# Antibody Fv variants against bacterial cytidine deaminase

Target, bacterial cytidine deaminase: MAQLDVNTLIGAAIAARNLAYAPYSRFQVGAAVLSSSGRIFSGGNIENASYPLAMCAERVAIYSAYAAGECELQALAVVTPTSDVASPCGACRQVILELAPHARIILLNLTGAIRYTSPNELLPYGFGPAQLNDQ

Starting Fv, numbered sequentially along each chain: VH: QVQLVQSGAEVKKPGSSVKVSCKASGGSFRFTIIHWVRQAPGQGLEWMGEILIVLDFTDYNQRFKGRVTITADESTSTAYMELSSLRSEDTAVYYCARTLLENIGHYFDIWGQGTLVTVSS VL: DIVMTQTPLSLSVTPGQPASISCRSSQSLVNPNGRTFLHWYLQKPGQSPQLLIYEASKRFSGVPDRFSGSGSGTDFTLKISRVEAEDVGVYYCMQSLEYPITFGQGTKLEIK

All structures and binding effects described here are computed, and none has been measured.

## Heavy-chain F31->L

Heavy-chain F31, in CDR-H1, rests against target I14, L110 and G112. According to the prediction, F31->L makes the binder far better at holding the target, and the mutant becomes the best design so far.

Leucine meets the same three residues. Heavy-chain R30 loses a hydrogen bond to the target T111 backbone, and heavy-chain L55 loosens from target I14. A smaller hydrophobic group may fit this patch more comfortably, but the contacts alone do not explain so large a gain.

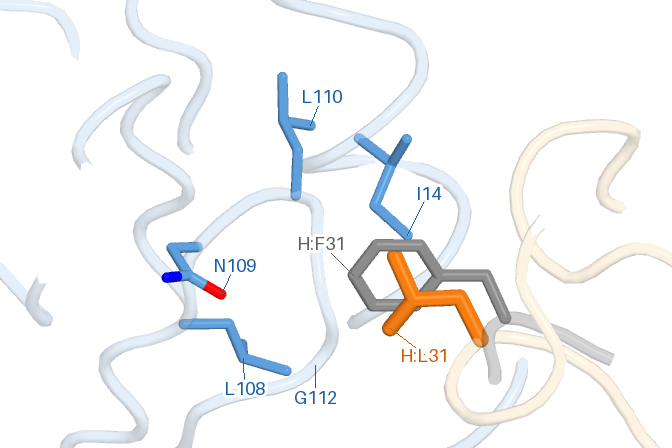
Heavy-chain F31->L, with the old side chain in gray, the new one in orange, and target I14, L110, G112 and their neighbors in blue. The close-ups each come from a single predicted structure, whose polar contacts are dashed; the description keeps to bonds found in a majority of the models.

## Heavy-chain F57->E

Heavy-chain F57, in CDR-H2, lies against target Q3. Compared with the best design so far, F57->E is predicted to leave binding about the same, and phenylalanine stays.

Glutamate only grazes target Q3 and Y116, which suggests that the ring's contact contributes little.

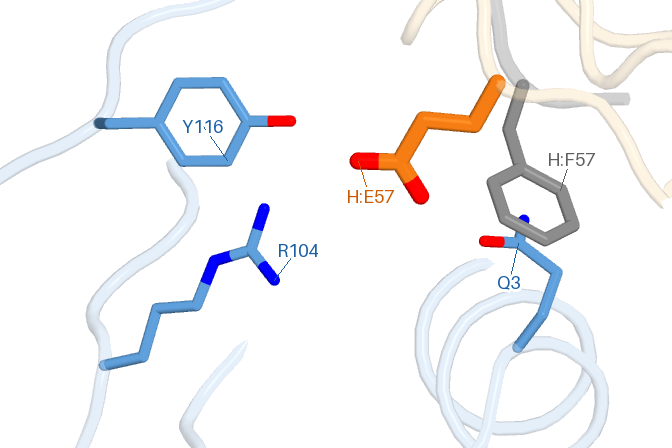
Heavy-chain F57->E beside target Q3, R104 and Y116.

## Heavy-chain L55->H

Heavy-chain L55, also in CDR-H2, makes glancing contact with target Q3, V6, I10, I114 and Y116. In the L55->H mutant, the modelled interaction with the target is greatly weakened, so leucine remains.

Histidine does settle against target I114 and Y116, but closer contact need not be favorable. These surroundings are largely hydrophobic and probably compensate poorly for stripping water from a polar imidazole ring.

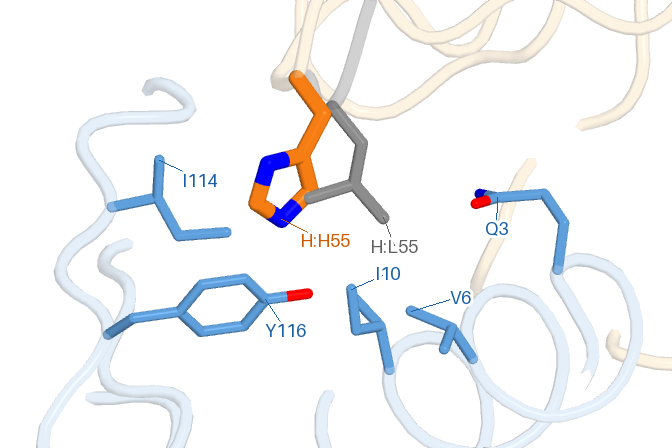
Heavy-chain L55->H among target Q3, V6, I10, I114 and Y116.

## Light-chain P32->A

Light-chain P32, in CDR-L1, sits against target G38 and R39. P32->A yields a binder expected to grip the target about as firmly as the best design so far, and it is not carried forward.

Alanine keeps both contacts. A small nonpolar side chain seems sufficient here, even without proline's constraint on the backbone.

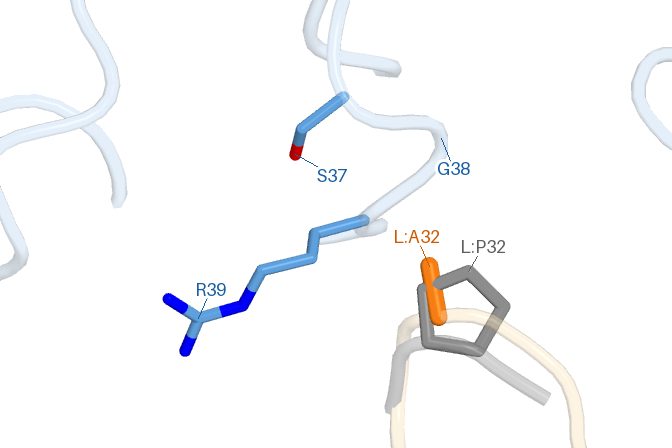
Light-chain P32->A next to target S37, G38 and R39.

## Heavy-chain F57->Y

This replacement adds a hydroxyl to heavy-chain F57, whose partner is target Q3. There is reason to expect that F57->Y makes binding neither appreciably stronger nor weaker, and the best design so far stands.

Tyrosine leans on target Q3 too, and its hydroxyl apparently finds no useful partner.

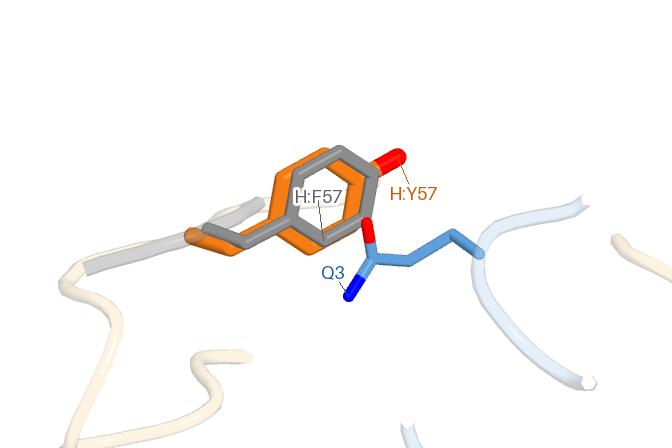
Heavy-chain F57->Y with target Q3.

## Heavy-chain L101->N

Heavy-chain L101, in CDR-H3, contacts target N7 on a helix. By the prediction, the L101->N mutant should bind far less avidly than the best design so far, and it is set aside.

The mutant cannot be placed reliably on the target, so its contacts are unknown. Asparagine is roughly leucine's shape but polar, suggesting that this position depends on nonpolar surface against the helix.

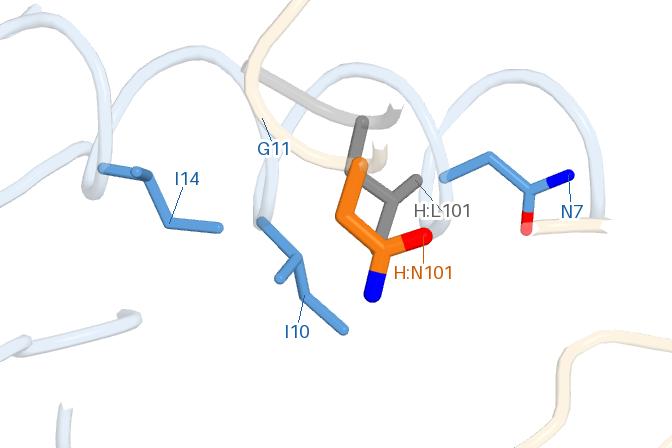
Heavy-chain L101->N, laid onto the earlier design's pose, with target N7, I10, G11 and I14.

## Light-chain I101->F

Light-chain I101, in CDR-L3, has no consistent contact with the target. According to the prediction, I101->F makes the binder better at holding the target. It joins heavy-chain F31->L in the best design so far.

Phenylalanine reaches target L4. The longer side chain probably spans a gap that isoleucine leaves open, burying more hydrophobic surface.

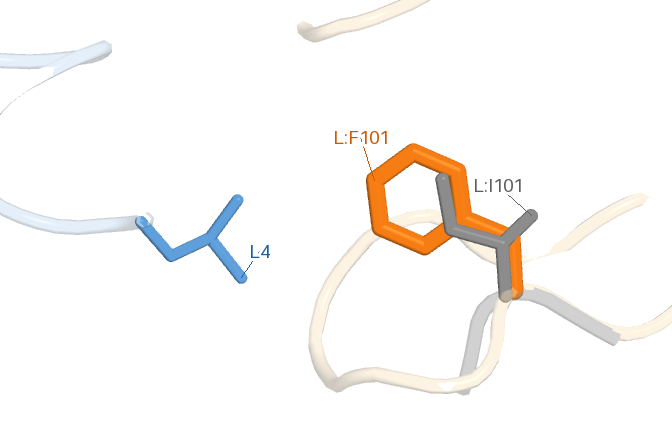
Light-chain I101->F with target L4.

## Heavy-chain F57->E alongside light-chain F101

In the updated design, heavy-chain F57 rests on target Q3 and shares a backbone hydrogen bond with it. Against the best design so far, F57->E is again predicted to leave binding essentially unchanged, and it is not adopted.

Glutamate merely brushes target Q3, while heavy-chain R30 gains a contact with target T111. Close contact at position 57 again appears dispensable.

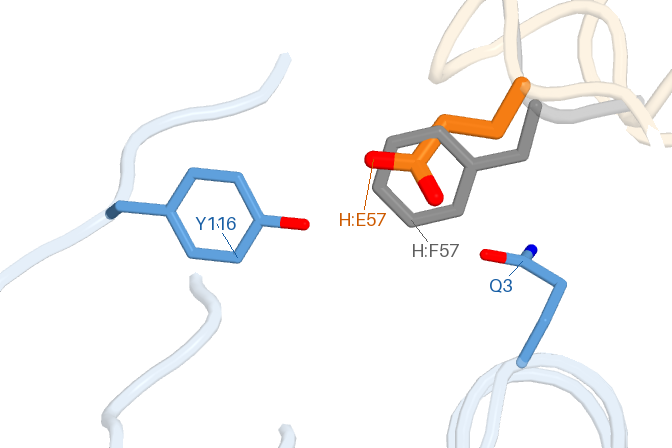
Heavy-chain F57->E near target Q3 and Y116.

## Heavy-chain L52->K

Heavy-chain L52, in CDR-H2, only just reaches target N7. In the L52->K mutant, the computed interaction is much weaker, and leucine is retained.

Lysine presses against target Q3 and N7, but heavy-chain L31 loses its packing with target I14, as does heavy-chain I104 with target G11. The long, charged side chain may be hard to accommodate, shifting the other loops along the helix.

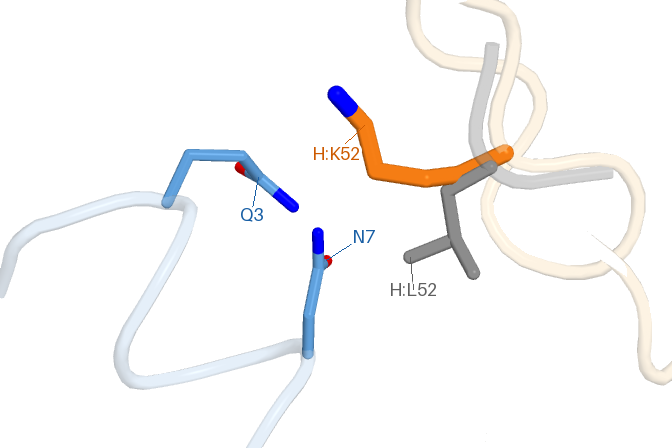
Heavy-chain L52->K beside target Q3 and N7.

## Heavy-chain F57->N

Heavy-chain F57 still has its packing and backbone hydrogen bond with target Q3. F57->N yields a binder predicted to grip about as firmly as the best design so far, which keeps its phenylalanine.

Asparagine preserves both interactions, although light-chain N33 no longer lies against target R39. With aromatic, acidic and amide side chains faring alike, position 57 seems to have little chemical preference.

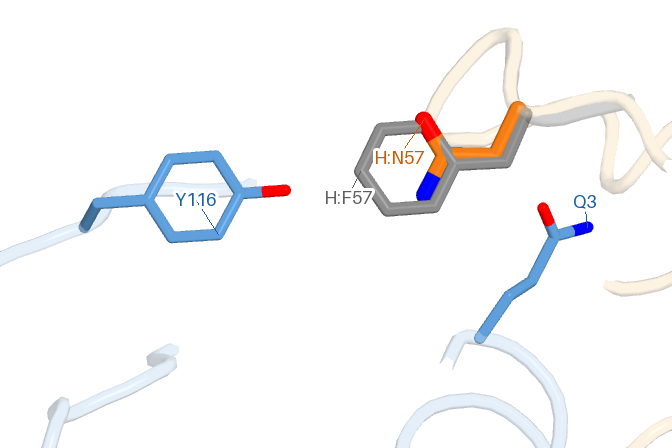
Heavy-chain F57->N with target Q3 and Y116.

## Heavy-chain L55->F

In the best design so far, heavy-chain L55 lies against target I114 and Y116. There is reason to expect that L55->F makes binding stronger, and the replacement is carried forward.

The ring covers target I10, L108, G112 and I114. Heavy-chain R30 and V54 gain contacts with target T111, and heavy-chain L101 gains one with target G11. In exchange, heavy-chain R30 gives up its packing and its hydrogen bond to the backbone at target G112, and heavy-chain L31 parts from target I14. Given the poor prediction for histidine, the likely benefit comes from a ring that is both large and nonpolar.

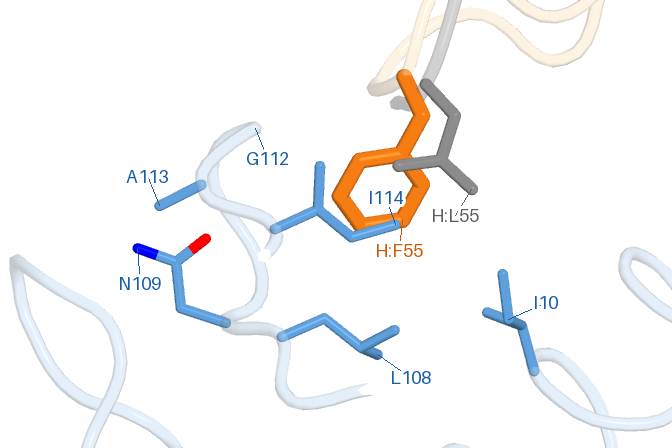
Heavy-chain L55->F, with the old binder laid onto the new pose, among target I10, L108, G112 and I114.

## Light-chain E98->K

Light-chain E98, in CDR-L3, lightly touches target L4, and lysine reverses its charge. The E98->K mutant is expected to bind less avidly than the best design so far, so glutamate stays.

Lysine's contact with target L4 is equally faint. Elsewhere, heavy-chain V54 moves from target T111 to G112, and heavy-chain E102 trades its hydrogen bond to target N18 for packing against target I14. That lost bond or altered electrostatics may contribute, but the local contacts offer no explanation.

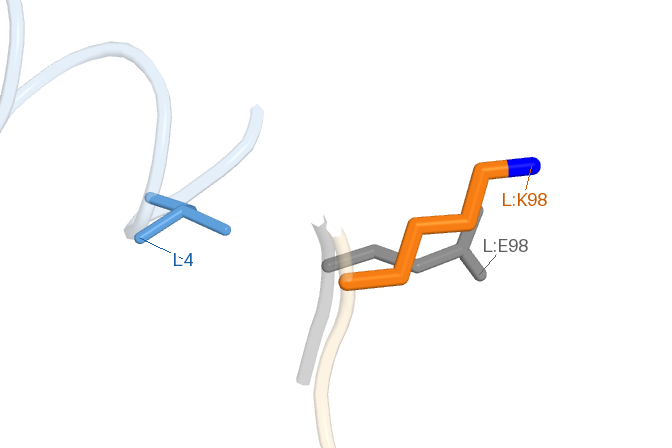
Light-chain E98->K near target L4.

## Light-chain N33->V

Light-chain N33, in CDR-L1, rests on target R39 and forms a hydrogen bond to the backbone of target I40. According to the prediction, N33->V makes the binder far worse at holding the target, and the replacement is dropped.

No dependable bound arrangement emerges. Valine's side chain cannot form hydrogen bonds, so losing the link to this target strand is a plausible cause.

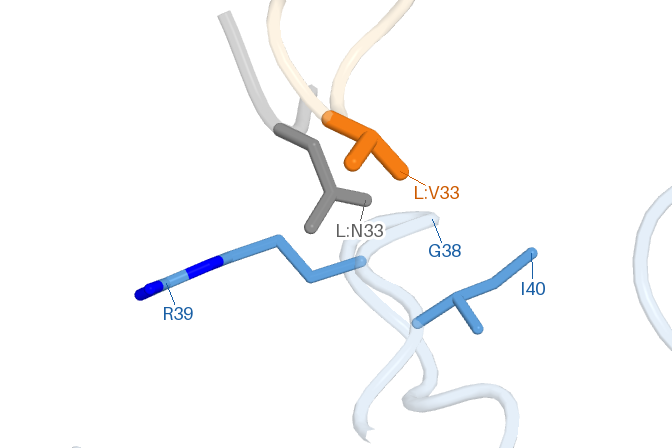
Light-chain N33->V beside target G38, R39 and I40.

## Heavy-chain L101->S

Heavy-chain L101 now nestles against target G11 and I14. Relative to the best design so far, L101->S is predicted to give a far poorer binder, and leucine is kept.

As with asparagine, the mutant's placement on the target is uncertain. Glycine leaves a hollow on a helix surface, and leucine probably fills the one at target G11 better than either smaller, polar residue.

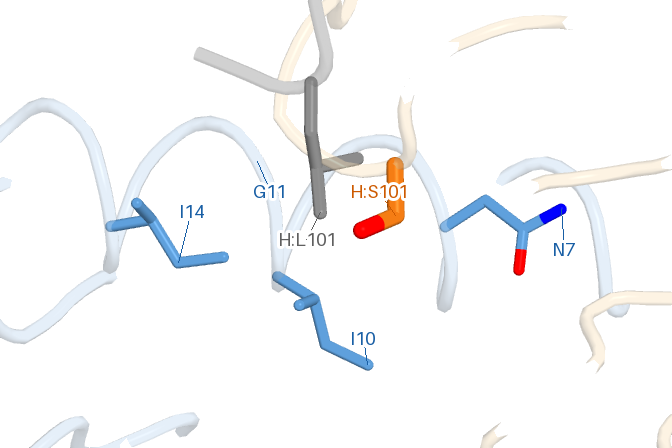
Heavy-chain L101->S with target N7, I10, G11 and I14.

## Heavy-chain F31->L and L55->F with light-chain I101->F

The best design overall combines these three replacements. It is predicted to bind far better than the starting Fv, and its interface is modelled with confidence.

Its sequence: VH: QVQLVQSGAEVKKPGSSVKVSCKASGGSFRLTIIHWVRQAPGQGLEWMGEILIVFDFTDYNQRFKGRVTITADESTSTAYMELSSLRSEDTAVYYCARTLLENIGHYFDIWGQGTLVTVSS VL: DIVMTQTPLSLSVTPGQPASISCRSSQSLVNPNGRTFLHWYLQKPGQSPQLLIYEASKRFSGVPDRFSGSGSGTDFTLKISRVEAEDVGVYYCMQSLEYPFTFGQGTKLEIK

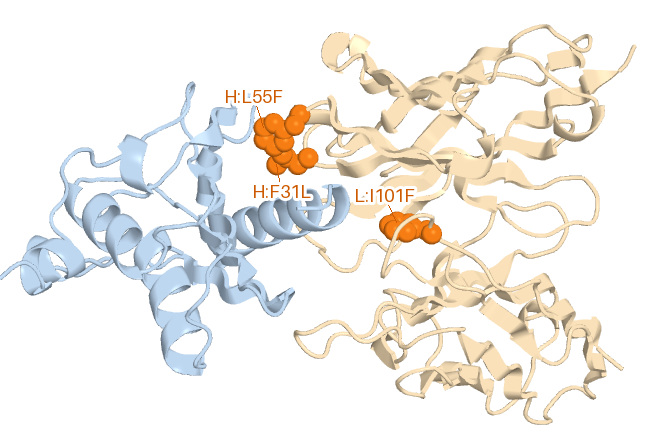
The whole complex, with the target in pale blue, the binder in pale orange, and heavy-chain L31 and F55 and light-chain F101 as orange spheres.

The predictions favor hydrophobic side chains against the target helix from Q3 to N18 and the neighboring stretch from L108 to I114. Heavy-chain 55 suits phenylalanine, which spans both regions. Heavy-chain 101 suits leucine over target G11 and I14, and light-chain 101 benefits from a ring that reaches target L4. Leucine is strongly preferred to phenylalanine at heavy-chain 31, although it is not among the main contacts of the final model.

Polar groups complete the interface, notably the light-chain N33 amide bonded to the target I40 backbone. Heavy-chain E50, E102 and H106 form hydrogen bonds to target N7, N18 and T8, respectively, while heavy-chain I104 and light-chain Y99 add packing along the helix. No mutant tests these five.

Heavy-chain 57 tolerates varied chemistry, and light-chain 32 accepts alanine. The predictions argue against histidine at heavy-chain 55, small polar residues at heavy-chain 101, lysine at heavy-chain 52 or light-chain 98, and exchanging the amide at light-chain 33 for valine.